# Refining a minibinder against the NUDIX hydrolase YjhB

The target is YjhB, a NUDIX-family ADP-ribose pyrophosphatase from Bacillota.

Target sequence: MCYAADYVKKLRAAVGHDPVILNGAKVLVIDGQGRLLLQKRKDGCWDLPGGLMELGESLEDTARRELKEEANIEIGELKLLGVYSGPEYFVTLPNWDQYYAVTAAYVTNDFSGRLQPDGVEGVELRFFDRDAMPDKINPKMMAIIGDFIKL

Starting binder: SEENEKKALAWIRLFQQQIIDIIKYKDPSSPKSKQLIDYALNQIEYTIKMVEDGDDVDPLYDRNLL

The predicted pose of the binder on its target:
Amino acid sequence: MCYAADYVKKLRAAVGHDPVILNGAKVLVIDGQGRLLLQKRKDGCWDLPGGLMELGESLEDTARRELKEEANIEIGELKLLGVYSGPEYFVTLPNWDQYYAVTAAYVTNDFSGRLQPDGVEGVELRFFDRDAMPDKINPKMMAIIGDFIKL
Amino acid sequence: SEENEKKALAWIRLFQQQIIDIIKYKDPSSPKSKQLIDYALNQIEYTIKMVEDGDDVDPLYDRNLL
């Protein structure tokens, strides 16, 4: 978290508000009953756990680090579901910073540890049945979740 | 603080503009558009709550990167 924020800060110092590309990983953790792990944010919206790639990481490294930080779990085998990029992932922030998000989404049923939210990124972790998904999901995750549900 | 309130207002204006763009340039009756509008409204409400609770709005930046 602090390392990723340092990278973005350094990048902005060098390029100002110009568009940049930021890469990250999201992880679909599936339990033995086929349920999907979601993380409830402080704003009440549900999200996939994950985050920004740090310098020196593979995207799989990002996935493993973020799940340990946000959910207190170790993940083993990862399968790539897809890469999500393009103009629909362009963002302009209120300070005029601009970026394109490129997200690698991984699926795993190979995890261990006791689920524990970090209290900062999210306040609750819960497994949801595919046919009983919560109403308030981060819209950016809907393409990823939709692709997963089709499998 | 006054600086935090200025930042919060900038976030609220961004979310408000997202809603306006959907109404003007998209199909606001579609399920996708309704979901996006509801999300933007939730973000406005939460930003106001952060200010009312005395919370710094700076974390909104990172949350909106990915």

Every structure and binding outcome here is a computational prediction, not a measurement.

## Helices 2 and 3

Relative to the starting design, Y46I was predicted to weaken the association greatly. In the binder's second helix, Y46 had rested against target K42 and D43, and with isoleucine no reliable pose emerged. A short, branched side chain probably cannot cover that loop as a flat ring does.

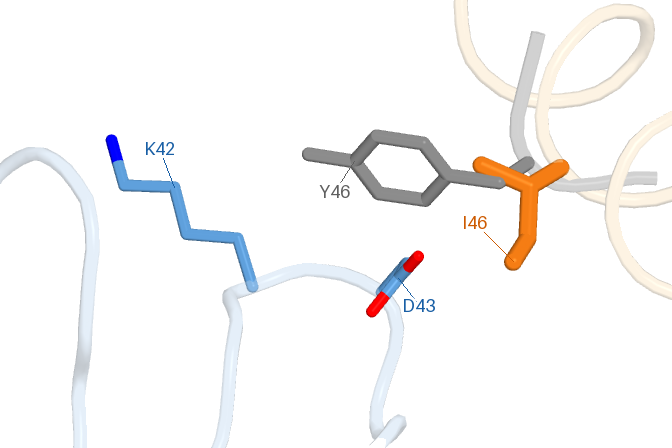
Y46I beside target K42 and D43, with the old side chain gray, the new one orange and target residues blue. These views use one predicted model apiece and draw its polar contacts as dashes; the description keeps to bonds found in a majority of the models.

With D62Y, the binder was expected to bind much less readily. D62, in helix 3, had only grazed target A5, while the tyrosine lay against target L93. A new hydrophobic contact would normally be welcome, so the contacts don't explain this loss.

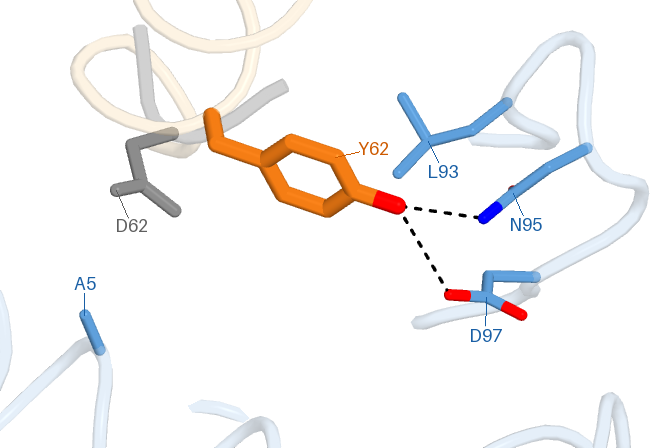
D62Y with target A5, L93, N95 and D97.

L36I+Y39W, both in helix 2, was computed to be unfavorable. Binder position 36 touched target P139 before and after. Y39 had hydrogen-bonded to target R41 and packed against R41, C45 and P139, but tryptophan kept only P139. Binder L65 also left target L22. The larger ring may have fitted poorly, though the swaps weren't tested separately.

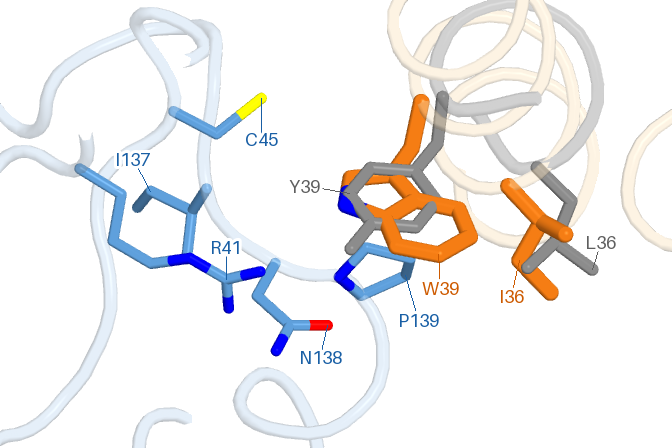
L36I+Y39W near target R41, C45 and P139.

Q35H was predicted to strengthen the association and became the running best. Q35, in helix 2, had hardly reached target M142. Histidine hydrogen-bonded to the backbone of target I137 and packed against I137, P139 and M142, while binder Y39 picked up target N138. A compact polar ring seems to suit this patch, which offers both nonpolar side chains and an available backbone group.

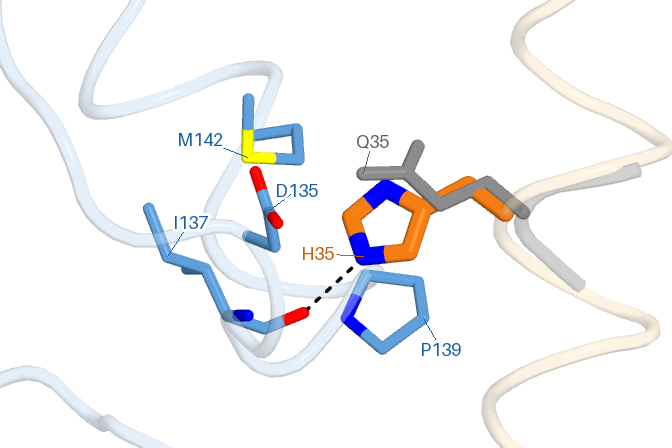
Q35H with target D135, I137, P139 and M142.

On that background, Y39F left the binder far less likely to bind, with no dependable pose predicted. The swap removed only the hydroxyl from a residue that contacted target R41, C45, N138 and P139. Losing the hydrogen bond to R41 is one possible cause, although the hydroxyl could also matter simply by keeping the ring's edge polar.

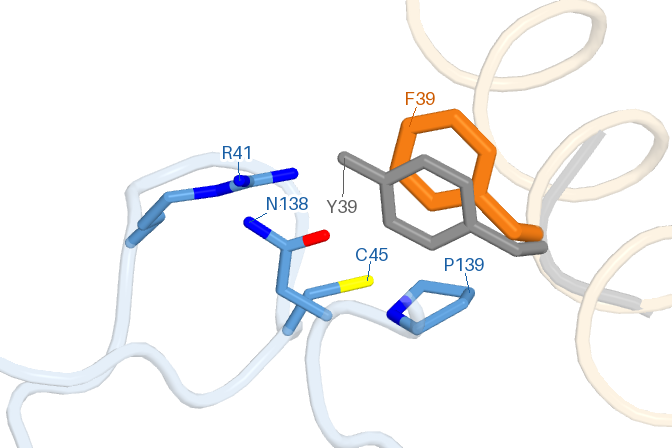
Y39F laid onto the earlier pose, with target R41, C45, N138 and P139.

## The faces toward target P94 and D43

A10L, in helix 1, was modelled as strongly unfavorable. Alanine had just brushed target P94, and leucine packed against it. Binder L60 and Y61 gained contacts, but L14 lost target L93, Y39 lost N138 and R63 lost its packing on R41. The extra bulk may have nudged the binder out of its fit.

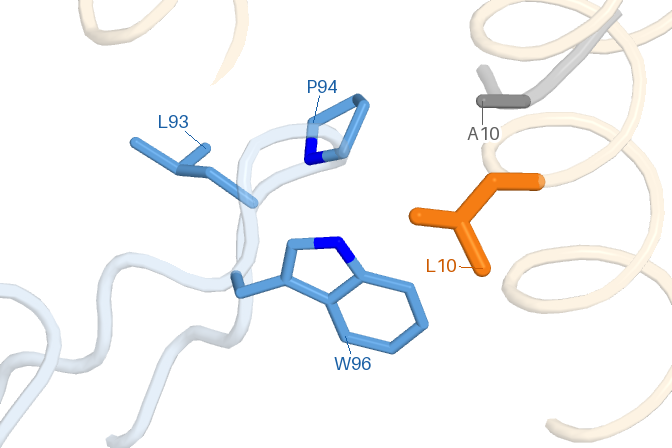
A10L beside target L93, P94 and W96.

Relative to the running best, Q43E sharply weakened the predicted association. Binder Q43, in helix 2, had hydrogen-bonded to target D43, and the variant could not be placed with confidence. Glutamate lacks the amide's donor group and would face another negative charge, which is a plausible reason.

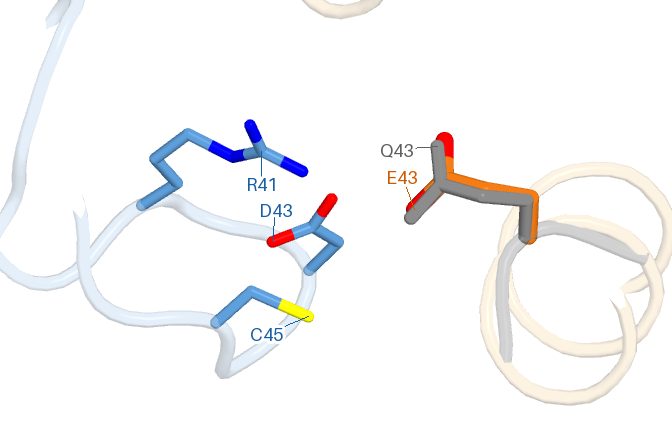
Q43E laid onto the earlier pose, with target R41, D43 and C45.

With L14F+N64Y, the binder was expected to bind more readily, and both swaps were carried forward. In helix 1, position 14 traded target L93 for V91 and kept P94. In helix 3, N64 had made a backbone hydrogen bond to target K140. Tyrosine kept it, bonded to Y99 through the backbone too, and packed on V91, L93 and K140.

The rings plausibly covered this hydrophobic strand better, but neither can take the credit alone. The gain came even though binder W11 left target L93 and binder Y39 lost touch with target R41, so that hydrogen bond was apparently dispensable here.

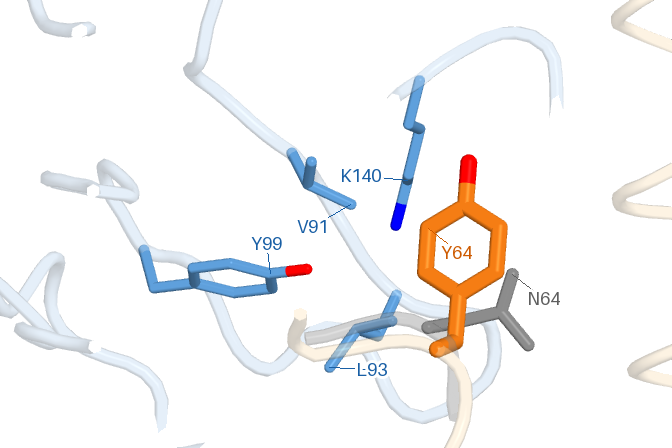
N64Y with target V91, L93, Y99 and K140.

Y46F was computed to be favorable and joined the running best. Phenylalanine lay on target K42 and D43 just as tyrosine had. Together with the isoleucine result, this suggests that the ring mattered and the hydroxyl did not. The contact changes came in helix 3, where D58 reached target C2, and Y61 left D97 for C2 and Y3. How the swap would cause that is unclear.

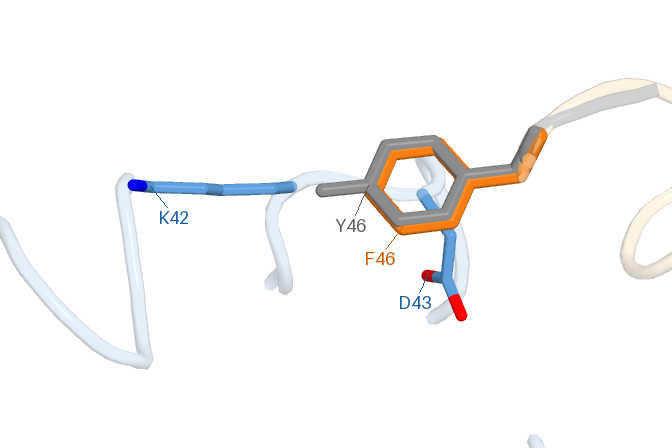
Y46F against target K42 and D43.

F14Y was predicted to weaken the association severely. Binder F14 had packed on target V91 and P94, whereas tyrosine held only P94. Binder Y64 also lost V91, and D62 lost a hydrogen bond to the backbone of target A5. A hydroxyl may be hard to accommodate in this nonpolar cluster.

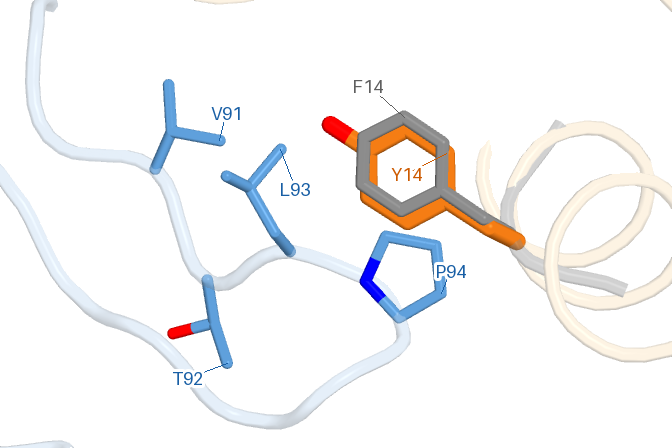
F14Y with target V91, T92, L93 and P94.

## The C-terminal end and helix 2

With L66E, the binder was expected to bind far less readily. Its terminal leucine had nestled against target G24, G51 and L52. Glutamate instead formed a salt bridge with target R41, close to the like-charged D43, and the pose moved. Binder Y39 and Y64 found new contacts, but F14, H35 and D58 lost some. The salt bridge apparently could not make up for the hydrophobic anchor.

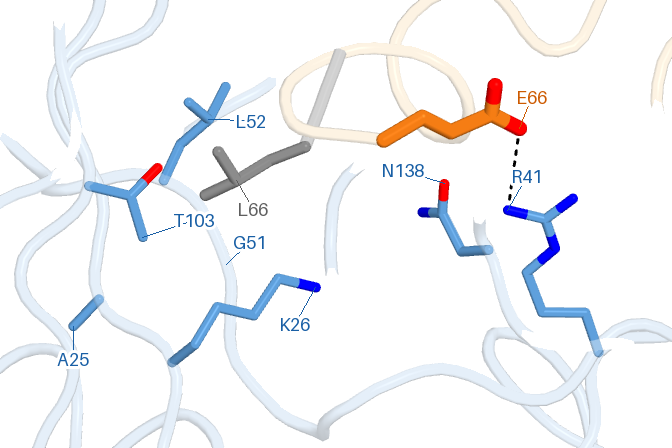
L66E with target K26, R41, G51 and L52.

Q43H was modelled as strongly unfavorable, although histidine still hydrogen-bonded to target D43. Farther away, binder D58 and Y61 let go of the target's N-terminal residues, and Y61 returned to D97. The local contacts don't account for the drop, and keeping the hydrogen bond was evidently not enough.

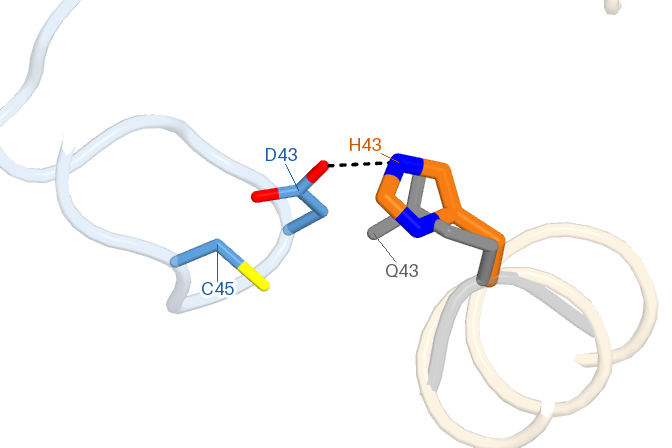
Q43H beside target D43 and C45.

Relative to the running best, R63M greatly weakened the predicted association. Binder R63, in helix 3, sat near target R41, which looks like a repulsion worth removing. Yet methionine only skimmed target L93 and Y99. Binder F14 slid from target V91 to T92, Y39 lost N138 and D58 lost C2. New hydrogen bonds from Y39 to target R41 and from N42 to target K136 did not compensate.

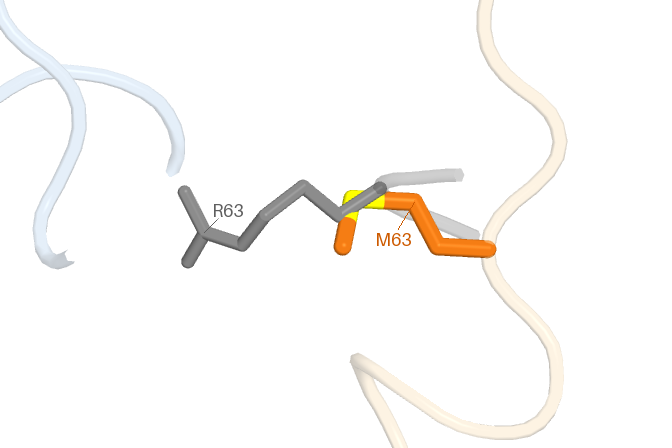
R63M with the old binder laid onto the new pose, and no target residue close enough to be drawn.

F14L+Y39I left the binder much less likely to bind, and the prediction gave no trustworthy pose. The variant removed both the ring on target V91 and P94 and the ring on target C45, N138 and P139. Leucine at binder position 14 had been compatible with a pose earlier, which casts suspicion on Y39I without isolating it.

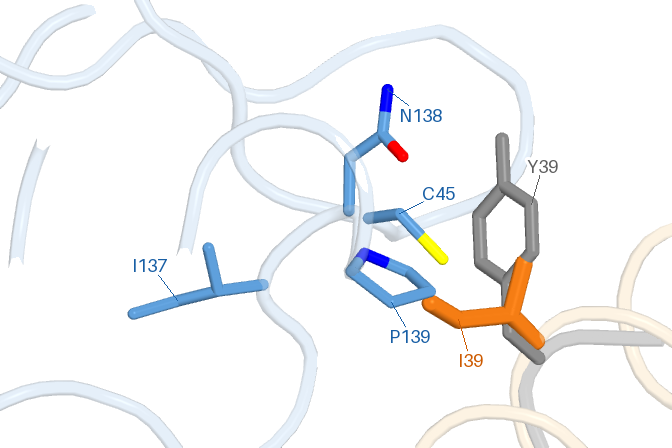
Y39I laid onto the earlier pose, with target C45, I137, N138 and P139.

Y39Q alone was computed to be highly unfavorable, again without a credible pose. Glutamine is polar but offers no ring to lay across target C45, N138 and P139. Since phenylalanine had also fared badly, the site seems to need tyrosine's particular combination of shape and polarity.

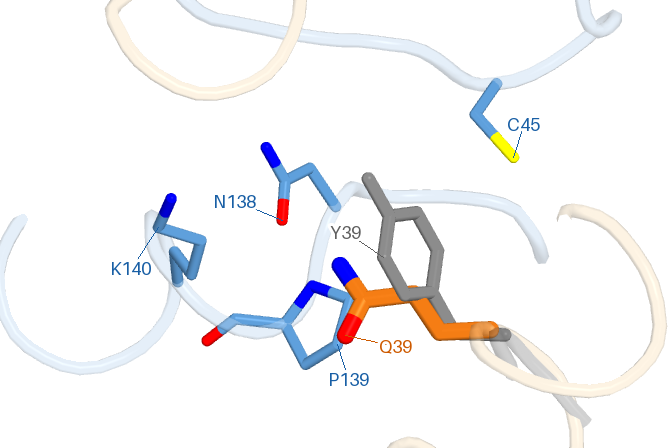
Y39Q laid onto the earlier pose, with target C45, N138, P139 and K140.

## Helix 3 near target R41 and L93

R63L was predicted to weaken the association substantially. Leucine removed the like-charge pairing with target R41 and packed on target L93, but the binder shifted. As with methionine, binder F14 lost target V91, Y39 lost N138 and D58 lost C2, while Y39 regained its hydrogen bond to R41.

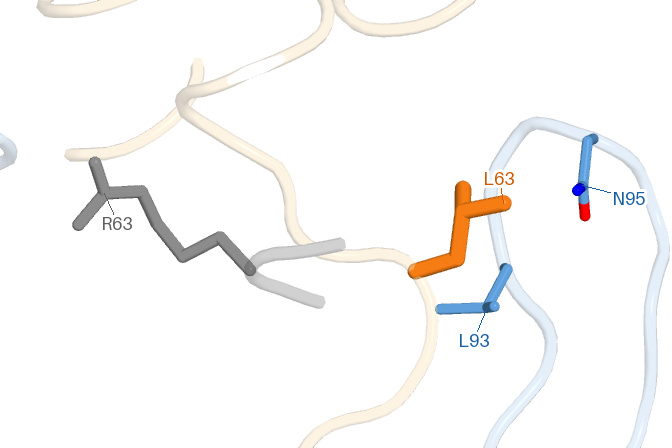
R63L with the old binder laid onto the new pose, near target L93 and N95.

With R63D, the binder was again expected to bind much less readily. Aspartate might have paired with target R41, but it only grazed L93 and Y99 in a shifted pose, and the same neighboring contacts were lost. Because hydrophobic and acidic replacements behaved alike, arginine may help set the binder's position. In the starting design it had formed a salt bridge with target D43, though its contacts in the running best didn't explain its value.

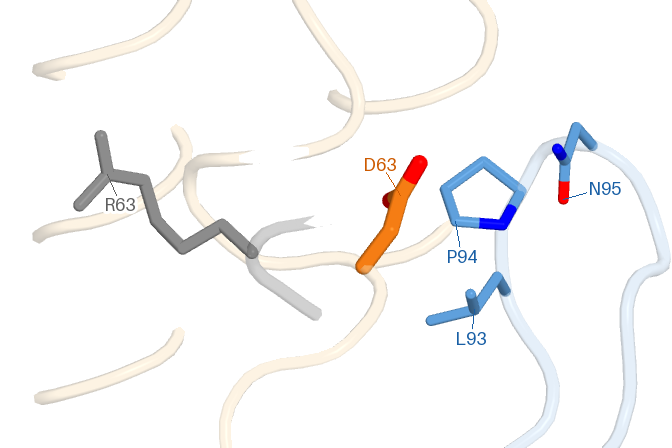
R63D with the old binder laid onto the new pose, near target L93, P94 and N95.

Y64H was modelled as unfavorable. Histidine kept the backbone hydrogen bond to target Y99 but lost the one to K140, along with the packing on V91 and L93. Binder F14 also left V91, and D58 and Y61 left target C2. The smaller, more polar ring probably covered the strand less well.

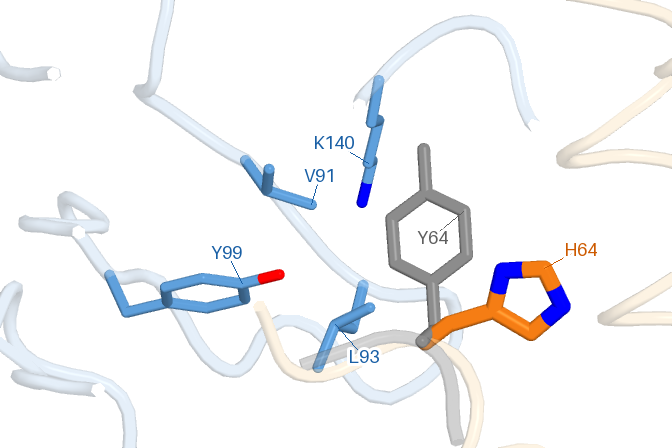
Y64H with target V91, L93, Y99 and K140.

## What the target wants from a binder

The best design overall was Q35H+L14F+N64Y+Y46F. It had a confidently modelled interface and was predicted to bind far better than the starting design.

Final binder: SEENEKKALAWIRFFQQQIIDIIKYKDPSSPKSKHLIDYALNQIEFTIKMVEDGDDVDPLYDRYLL

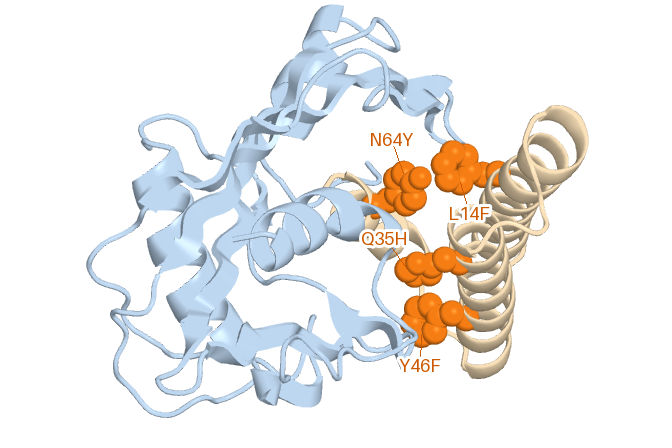
The final complex, with the target pale blue, the binder pale orange and the side chains that differ from the start as orange spheres.

The predictions favor aromatic cover for target V91, L93 and P94, supplied by binder F14 and Y64. They also favor a hydrophobic tail, with binder L66 against target G24, G51 and L52. Beside it, binder L65 packed near target L22 and Y99, and Y61 and D62 held the target's N-terminus.

Along helix 2, they favor histidine at 35 for the target's I137 backbone and tyrosine at 39 over C45, N138 and P139. The target's K42–D43 loop was best served by glutamine at binder position 43 and phenylalanine at 46. Arginine was preferred at 63 despite the nearby positive charge.

The predictions argue against extra bulk at binder positions 10 and 62, a hydroxyl at 14, acids at 43, 63 and 66, and giving up the rings at 39 and 46. A new contact was often a poor trade when it came with losses elsewhere in the interface.